Client: The target is acyl carrier protein from Hyphomicrobiales: MNDVPTVTLDAVREWMIGYVSSTLEIPREVAAPDATFDTYGLDSAEGVIMAGVIEEEFGIEIDPAVFFEDPTINGVAAVVVRLRREQTGG

The starting antibody Fv is: VH: QVQLQQSGAELVKPGASVKISCKASGVTFTRYYINWVKQRPGKGLEWIGQIKPSDGSTNYNGKFKGKATLTADKSSSTAYMQLSSLSSEDSAVYFCARPQGASRRFIGAYWGQGTSVTVSS VL: DIQMTQTTSSLSASLGDRVTISCRASQDVGLLFNWYQQKPDGTVKLLIYYIKYLKSGVPSRFSGSGSGTDYSLTISNLEQEDIATYFCQQGYSSPATFGGGTKLEIK

Folding the sequences together gives this model.
Amino acid sequence: MNDVPTVTLDAVREWMIGYVSSTLEIPREVAAPDATFDTYGLDSAEGVIMAGVIEEEFGIEIDPAVFFEDPTINGVAAVVVRLRREQTGG
Amino acid sequence: QVQLQQSGAELVKPGASVKISCKASGVTFTRYYINWVKQRPGKGLEWIGQIKPSDGSTNYNGKFKGKATLTADKSSSTAYMQLSSLSSEDSAVYFCARPQGASRRFIGAYWGQGTSVTVSS
Amino acid sequence: DIQMTQTTSSLSASLGDRVTISCRASQDVGLLFNWYQQKPDGTVKLLIYYIKYLKSGVPSRFSGSGSGTDYSLTISNLEQEDIATYFCQQGYSSPATFGGGTKLEIK
Repeated sequence: MNDVPTVTLDAVREWMIGYVSSTLEIPREVAAPDATFDTYGLDSAEGVIMAGVIEEEFGIEIDPAVFFEDPTINGVAAVVVRLRREQTGG
Repeated sequence: QVQLQQSGAELVKPGASVKISCKASGVTFTRYYINWVKQRPGKGLEWIGQIKPSDGSTNYNGKFKGKATLTADKSSSTAYMQLSSLSSEDSAVYFCARPQGASRRFIGAYWGQGTSVTVSS
Repeated sequence: DIQMTQTTSSLSASLGDRVTISCRASQDVGLLFNWYQQKPDGTVKLLIYYIKYLKSGVPSRFSGSGSGTDYSLTISNLEQEDIATYFCQQGYSSPATFGGGTKLEIK
């Protein structure tokens, strides 16, 4: 078992683009990281599900409220990186 | 290959109810919304509503609340729409459709063949 | 409800022509804008989703464009099989709504 891996903004962003594009079955470029989730139709119900998947993927606890504070892939990814650092020292 | 097979044409009397079916094959049934769309002769398309078979949740166009009731049977991969208190305005072709992904905003990447309902006295 | 307006209800063109079908939304619909084709036998198919992406199996002579409230479907090099009615649709705001359709006929 390695040390707890560092999670980068780029890695979280790429993972989220992949998750959103596969979940909605849309081209990756439609899930633009600076576009609001509403722009391409990711609903709040799907956002809550994604929050749970993010928790498992990145080993963090995340409040789903993040999806209306800064409702973009960039916004959520920034929170994930911050929470990873705060909750795991990584 | 995704297919949506609808039940056959219905001839019904005013005031009656009818239940039409939409059987999905070649696709995971429970995760995706099944949408229903009405088309009167020579008219455009109207969205009726949708159902998510996994938990039975529904969203209706307010215009069709009380008219249409959507249900689903996971074991047979079949969605149903019941139309109640039929009148001549309900004579139309009714389509089921499934979106491409898990979006409730995307109506139809795949469409059934349509079910004709004729209400005559 | 968001109104989708296709002012041209019927359009005639010759084989080989380039045709443009217009649709206007009563408000900005983001990327949640699609085009459908209904053949004379009543069969409905998704043609273009999210403004400009072709559904698998749709010929490349079809293209979509637009933003905000104004959207277009273009068919280059019109073929006999393109005889159909074309509907635009928004999914931005519930209820989803469709344009009234544009019937394309070959001269």

Consultant: All structures and outcomes here are computed predictions rather than measurements, and real binding may differ.

Client: Numbering each chain sequentially, the first mutant combines VH R105Y and VL L32F. The arginine forms salt bridges with target D38 and D43, and the leucine rests against target Y40 and G41. What happens?

Consultant: The pair is predicted to destabilize the complex severely, leaving no reliable pose. Losing a positive charge beside two aspartates is a plausible cause, though the bulkier phenylalanine could contribute.

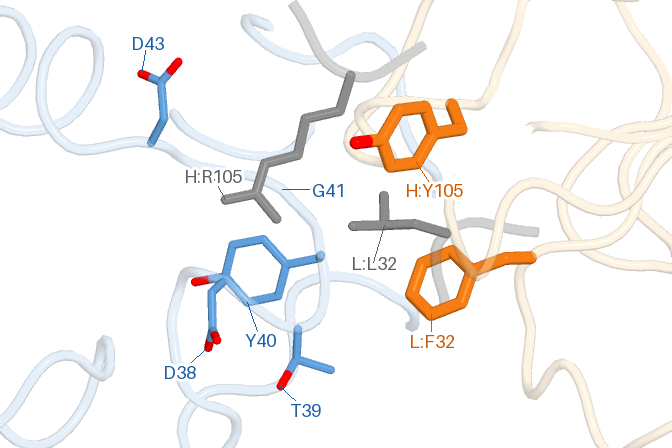
VL L32F and VH R105Y are shown with old side chains gray, new ones orange, and target D38, Y40, G41 and D43 blue. Only one of the repeated predictions is pictured each time, with dashes for its possible hydrogen bonds; the description keeps to bonds found in a majority of the models.

Client: What about VL Y53R? That tyrosine lies against target P27, E29 and V30.

Consultant: The calculation strongly disfavors it and cannot place the antibody with confidence. Arginine could pair with the glutamate, but probably covers proline and valine less well than a flat ring.

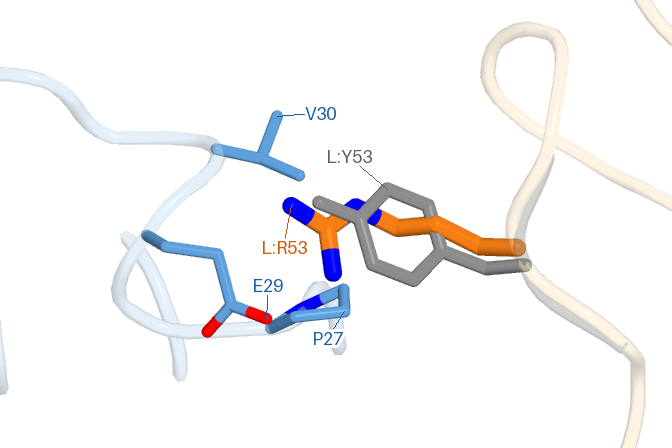
VL Y53R is overlaid on the earlier pose beside target P27, E29 and V30.

Client: VH R104H replaces a CDR-H3 arginine that touches target D43 and forms a salt bridge with it.

Consultant: This is predicted to boost binding and becomes the working design. Histidine nestles against target D38, G41 and D43, hydrogen bonding to D38 and the G41 backbone. VH Y33 and VH K52 pick up target D43, and VH R31 reaches target E46, though some contacts elsewhere disappear. A more compact polar residue seems to fit this stretch better.

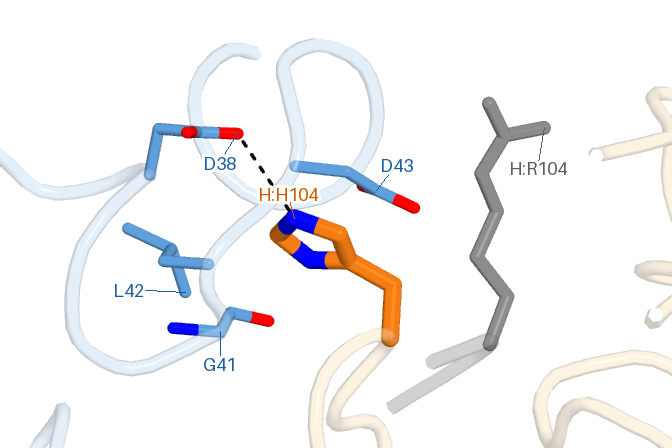
VH R104H appears with target D38, G41 and D43.

Client: And VH A102Y? The alanine touches target E46 and makes a backbone-to-backbone hydrogen bond with target T23.

Consultant: It is predicted to stabilize the complex, so it is carried forward. Both contacts persist, while VH Y33 settles against target D43 and VL Y49 leaves target P27. The larger ring may cover the same surface more fully.

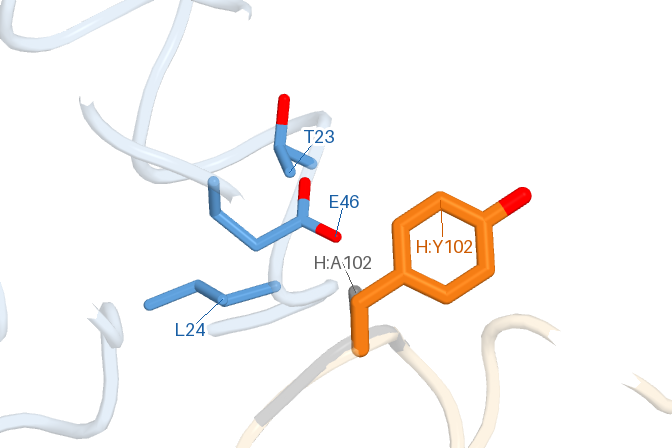
VH A102Y is drawn with target T23, L24 and E46.

Client: Suppose VH Y102G removes that ring, together with VH Q100S. The glutamine lies against target E25 and hydrogen bonds to its backbone.

Consultant: Predicted binding diminishes sharply, and no dependable pose emerges. Shrinking both side chains probably strips support from CDR-H3, but this mutant cannot apportion the blame.

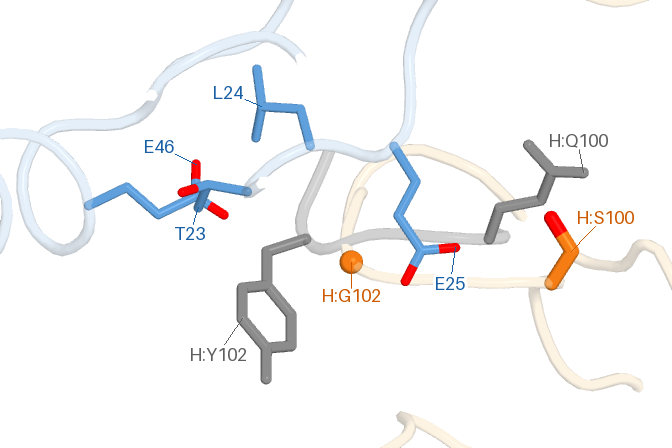
VH Y102G and VH Q100S appear with target T23, E25 and E46.

Client: How does VL K52R fare? The lysine only grazes target E29.

Consultant: Predicted binding is essentially unchanged, and the working design keeps lysine. Arginine makes a salt bridge with target E29, and VL Y49 regains target P27. Perhaps the new charge pair barely repays the cost of shedding water.

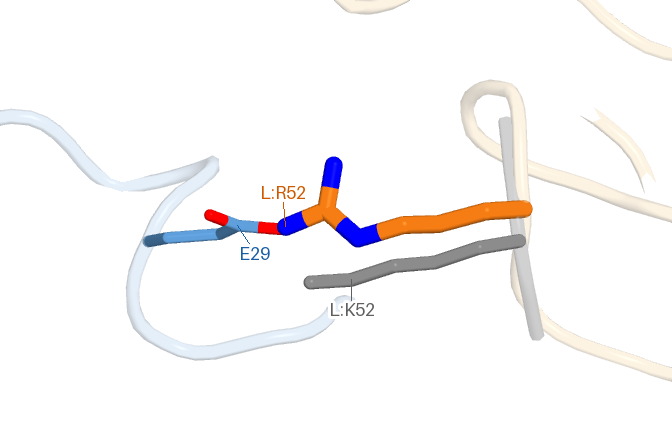
VL K52R is shown beside target E29.

Client: What does VH Y102G do alone, given the tyrosine's contact with target E46 and backbone bond to target T23?

Consultant: It is predicted to destabilize the complex greatly, with no trustworthy pose. Since alanine also supports an interface here, glycine's flexibility and lack of any side chain are likelier causes than loss of the ring alone.

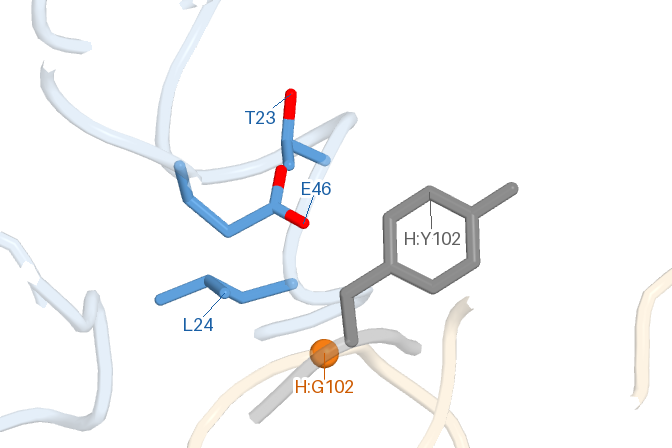
VH Y102G is superimposed on the earlier pose near target T23, L24 and E46.

Client: Next come VH S103T and VL Y92S. The serine brushes target L24, Y40 and G41, while the tyrosine has no consistent target contact.

Consultant: The calculation favors the pair, and both enter the working design. Threonine presses against target L24 and hydrogen bonds to target D43 and the G41 backbone, while VL S92 remains unengaged. VH Y32 recovers a hydrogen bond to target E25, though VH Y33 and VH K52 lose their bonds to target D43. Threonine's combination of methyl and hydroxyl may suit this mixed surface, but neither replacement is tested alone.

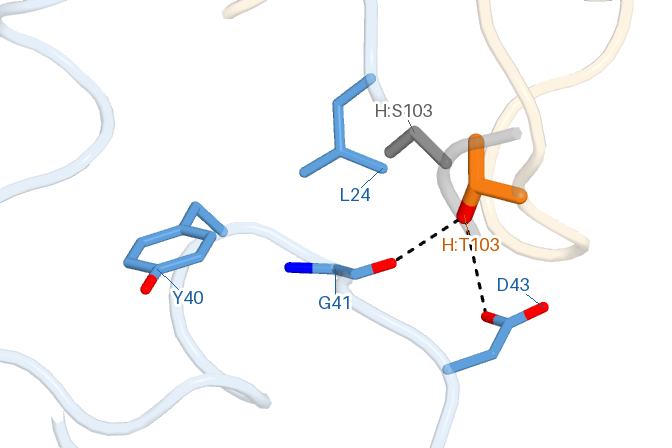
VH S103T is drawn with target L24, Y40, G41 and D43.

Client: VH R31K changes an arginine that now forms a salt bridge with target E46. What follows?

Consultant: It is predicted to diminish binding substantially. Lysine holds no lasting contact, and CDR-H3 loses interactions with target L24 and D43. Arginine's reach and forked tip apparently matter beyond its charge.

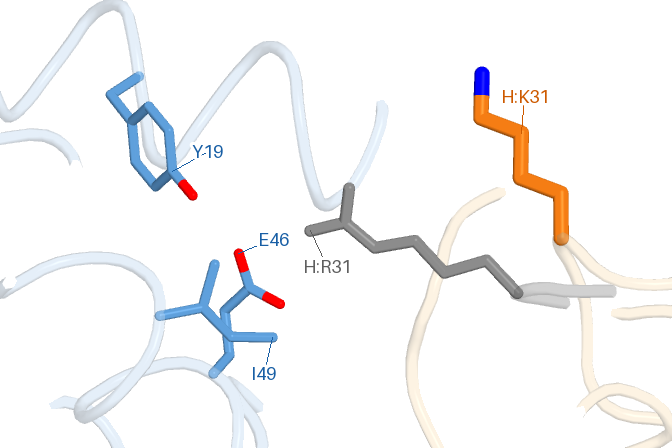
VH R31K appears with target Y19, E46 and I49.

Client: Consider VH Y33Q with VH Q100H. The tyrosine now just skims target D43, and the glutamine still holds target E25.

Consultant: Together they are heavily disfavored by the calculation, and the pose is uncertain. Histidine may miss the backbone hydrogen bond, or losing the tyrosine may unsettle neighboring loops.

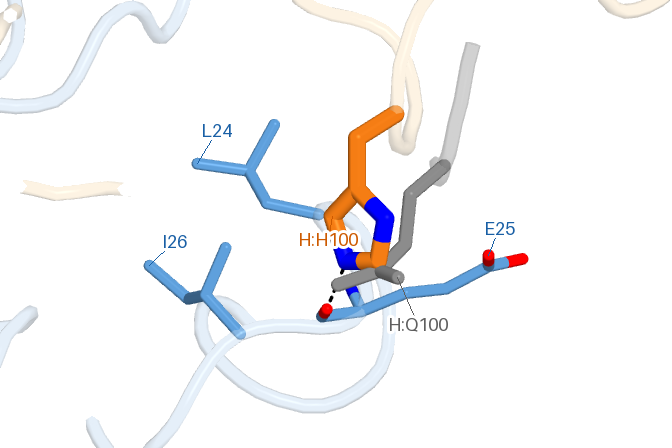
VH Q100H is shown with target L24, E25 and I26.

Client: And VH Q100S by itself, at that same contact with target E25?

Consultant: That is predicted to destabilize the complex markedly. Serine scarcely reaches target L24 and E25, and VH H104 loses its backbone hydrogen bond to target D43. Serine is probably too short for this position.

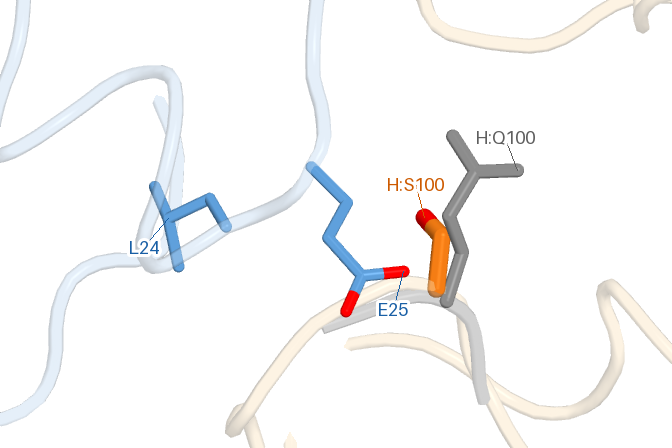
VH Q100S is drawn beside target L24 and E25.

Client: Another mutant pairs VH T103I with VL Y49L. The threonine contacts target L24, G41 and D43, and the framework tyrosine leans on target P27.

Consultant: A large drop in binding is predicted, with no credible pose. Isoleucine lacks a hydrogen-bonding hydroxyl, and leucine offers the proline no aromatic face, so either could be responsible.

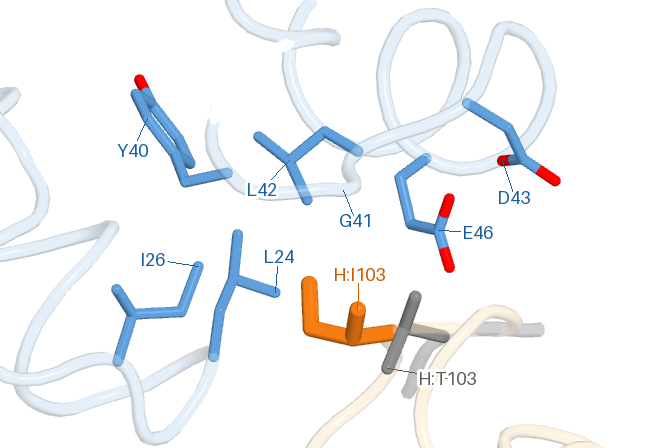
VH T103I appears with target L24, Y40, G41 and D43.

Client: What of VH Y102M with VL Y50V? The VH tyrosine touches target T23 and E46. The VL tyrosine covers target I26, V30 and Y40 and hydrogen bonds to the Y40 backbone.

Consultant: The calculation strongly disfavors them and finds no convincing arrangement. Valine is probably too small for that hydrophobic patch, although methionine's share is unknown.

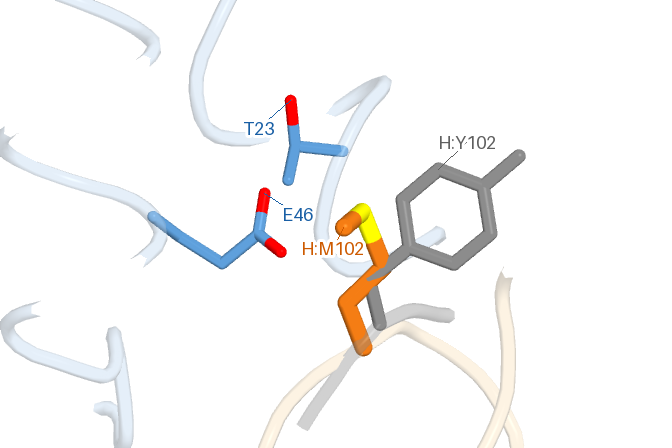
VH Y102M is laid onto the earlier pose with target T23 and E46.

Client: VL Y53F removes the hydroxyl from the ring lying on target P27, E29 and V30.

Consultant: This is predicted to diminish binding, though less drastically than arginine there. Phenylalanine touches the same residues, so the contacts do not explain the loss. The hydroxyl may offer a polar interaction near the glutamate.

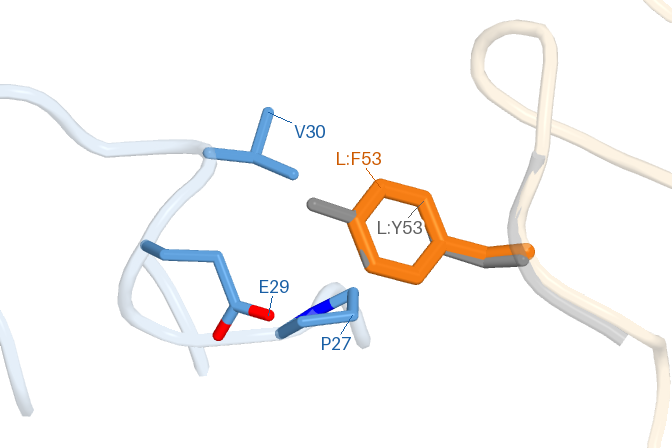
VL Y53F is shown with target P27, E29 and V30.

Client: How about VH Y33G, where the tyrosine has only a glancing contact with target D43?

Consultant: The complex is predicted to be greatly destabilized. Glycine makes no steady contact, VH R31 loses its salt bridge to target E46, and VH Y102 lets go of target T23. New contacts from VH K52 to target D43 and VL Y50 to target P27 do not compensate. The ring probably braces the surrounding loops.

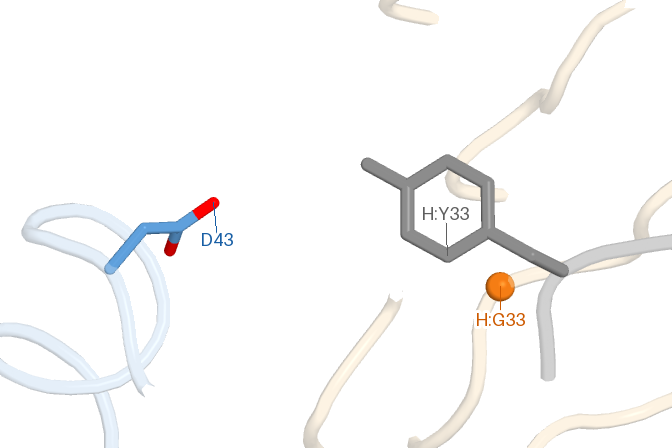
VH Y33G is drawn with target D43.

Client: Take VH Q100K with VH H104N. The glutamine holds target E25, and the histidine now touches and hydrogen bonds to target D43.

Consultant: The pair is predicted to boost binding and joins the working design. Lysine preserves glutamine's contacts, while asparagine keeps the packing and backbone hydrogen bond at target D43 but drops histidine's other bond there. A long, positive side chain may suit the acidic target E25, but no new contact explains the gain, and neither replacement can claim it alone.

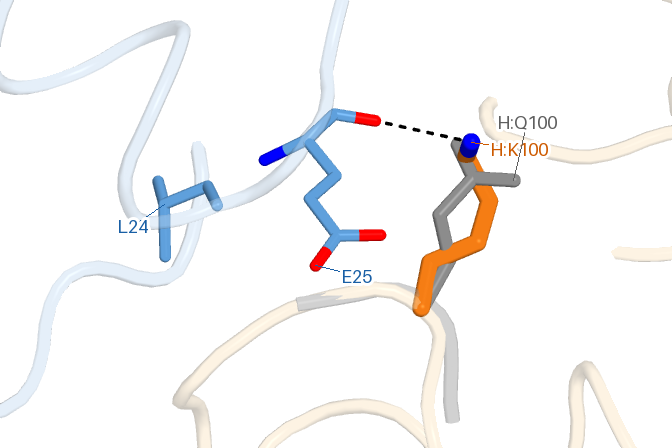
VH Q100K appears beside target L24 and E25.

Client: What about VH K52Y with VH G101W? The lysine forms a salt bridge with target E46, and the glycine lightly touches target T23, L24 and E25.

Consultant: They are predicted to destabilize the complex severely, leaving its geometry unresolved. The lost charge pair, crowding by tryptophan, or both could account for it.

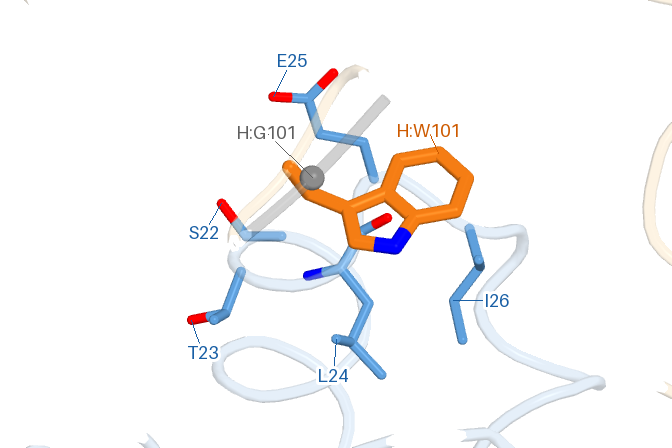
VH G101W is overlaid on the earlier pose near target T23, L24 and E25.

Client: Which design comes out best overall?

Consultant: The one carrying VH Q100K, A102Y, S103T and R104N, plus VL Y92S. The calculation favors it far above the start and gives it a confident interface: VH: QVQLQQSGAELVKPGASVKISCKASGVTFTRYYINWVKQRPGKGLEWIGQIKPSDGSTNYNGKFKGKATLTADKSSSTAYMQLSSLSSEDSAVYFCARPKGYTNRFIGAYWGQGTSVTVSS VL: DIQMTQTTSSLSASLGDRVTISCRASQDVGLLFNWYQQKPDGTVKLLIYYIKYLKSGVPSRFSGSGSGTDYSLTISNLEQEDIATYFCQQGSSSPATFGGGTKLEIK

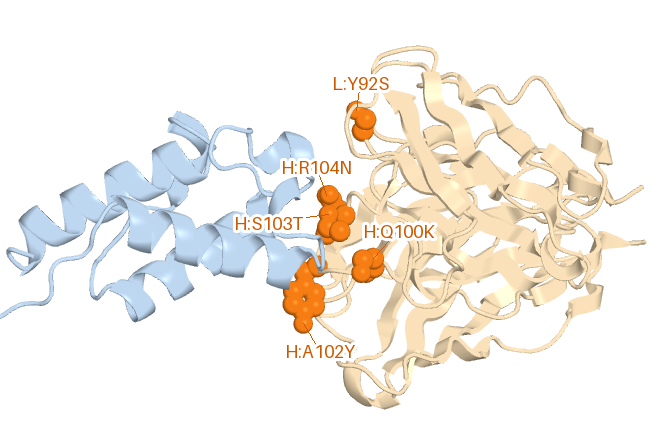
The final complex shows the target in pale blue and the binder in pale orange, with side chains that differ from the start as orange spheres.

Client: So what does this target want from a binder?

Consultant: The predictions favor positive and polar partners for its acidic surface. VH R31 and VH K52 pair with target E46, VH R105 with target D38, and VH Y32 hydrogen bonds to target E25. In CDR-H3, the favored designs have a long hydrogen-bond donor at VH 100, tyrosine at VH 102, a small hydroxyl-bearing residue at VH 103 and a compact polar one at VH 104, often engaging the target's backbone. VL Y50 and VL Y53, helped by VL L32, cover the hydrophobic patch of target I26, P27, V30 and Y40.

The predictions argue against glycine at VH 33 or VH 102, serine at VH 100 and arginine at VL 53. Even the conservative VH R31K and VL Y53F are disfavored, and an extra salt bridge need not improve predicted binding.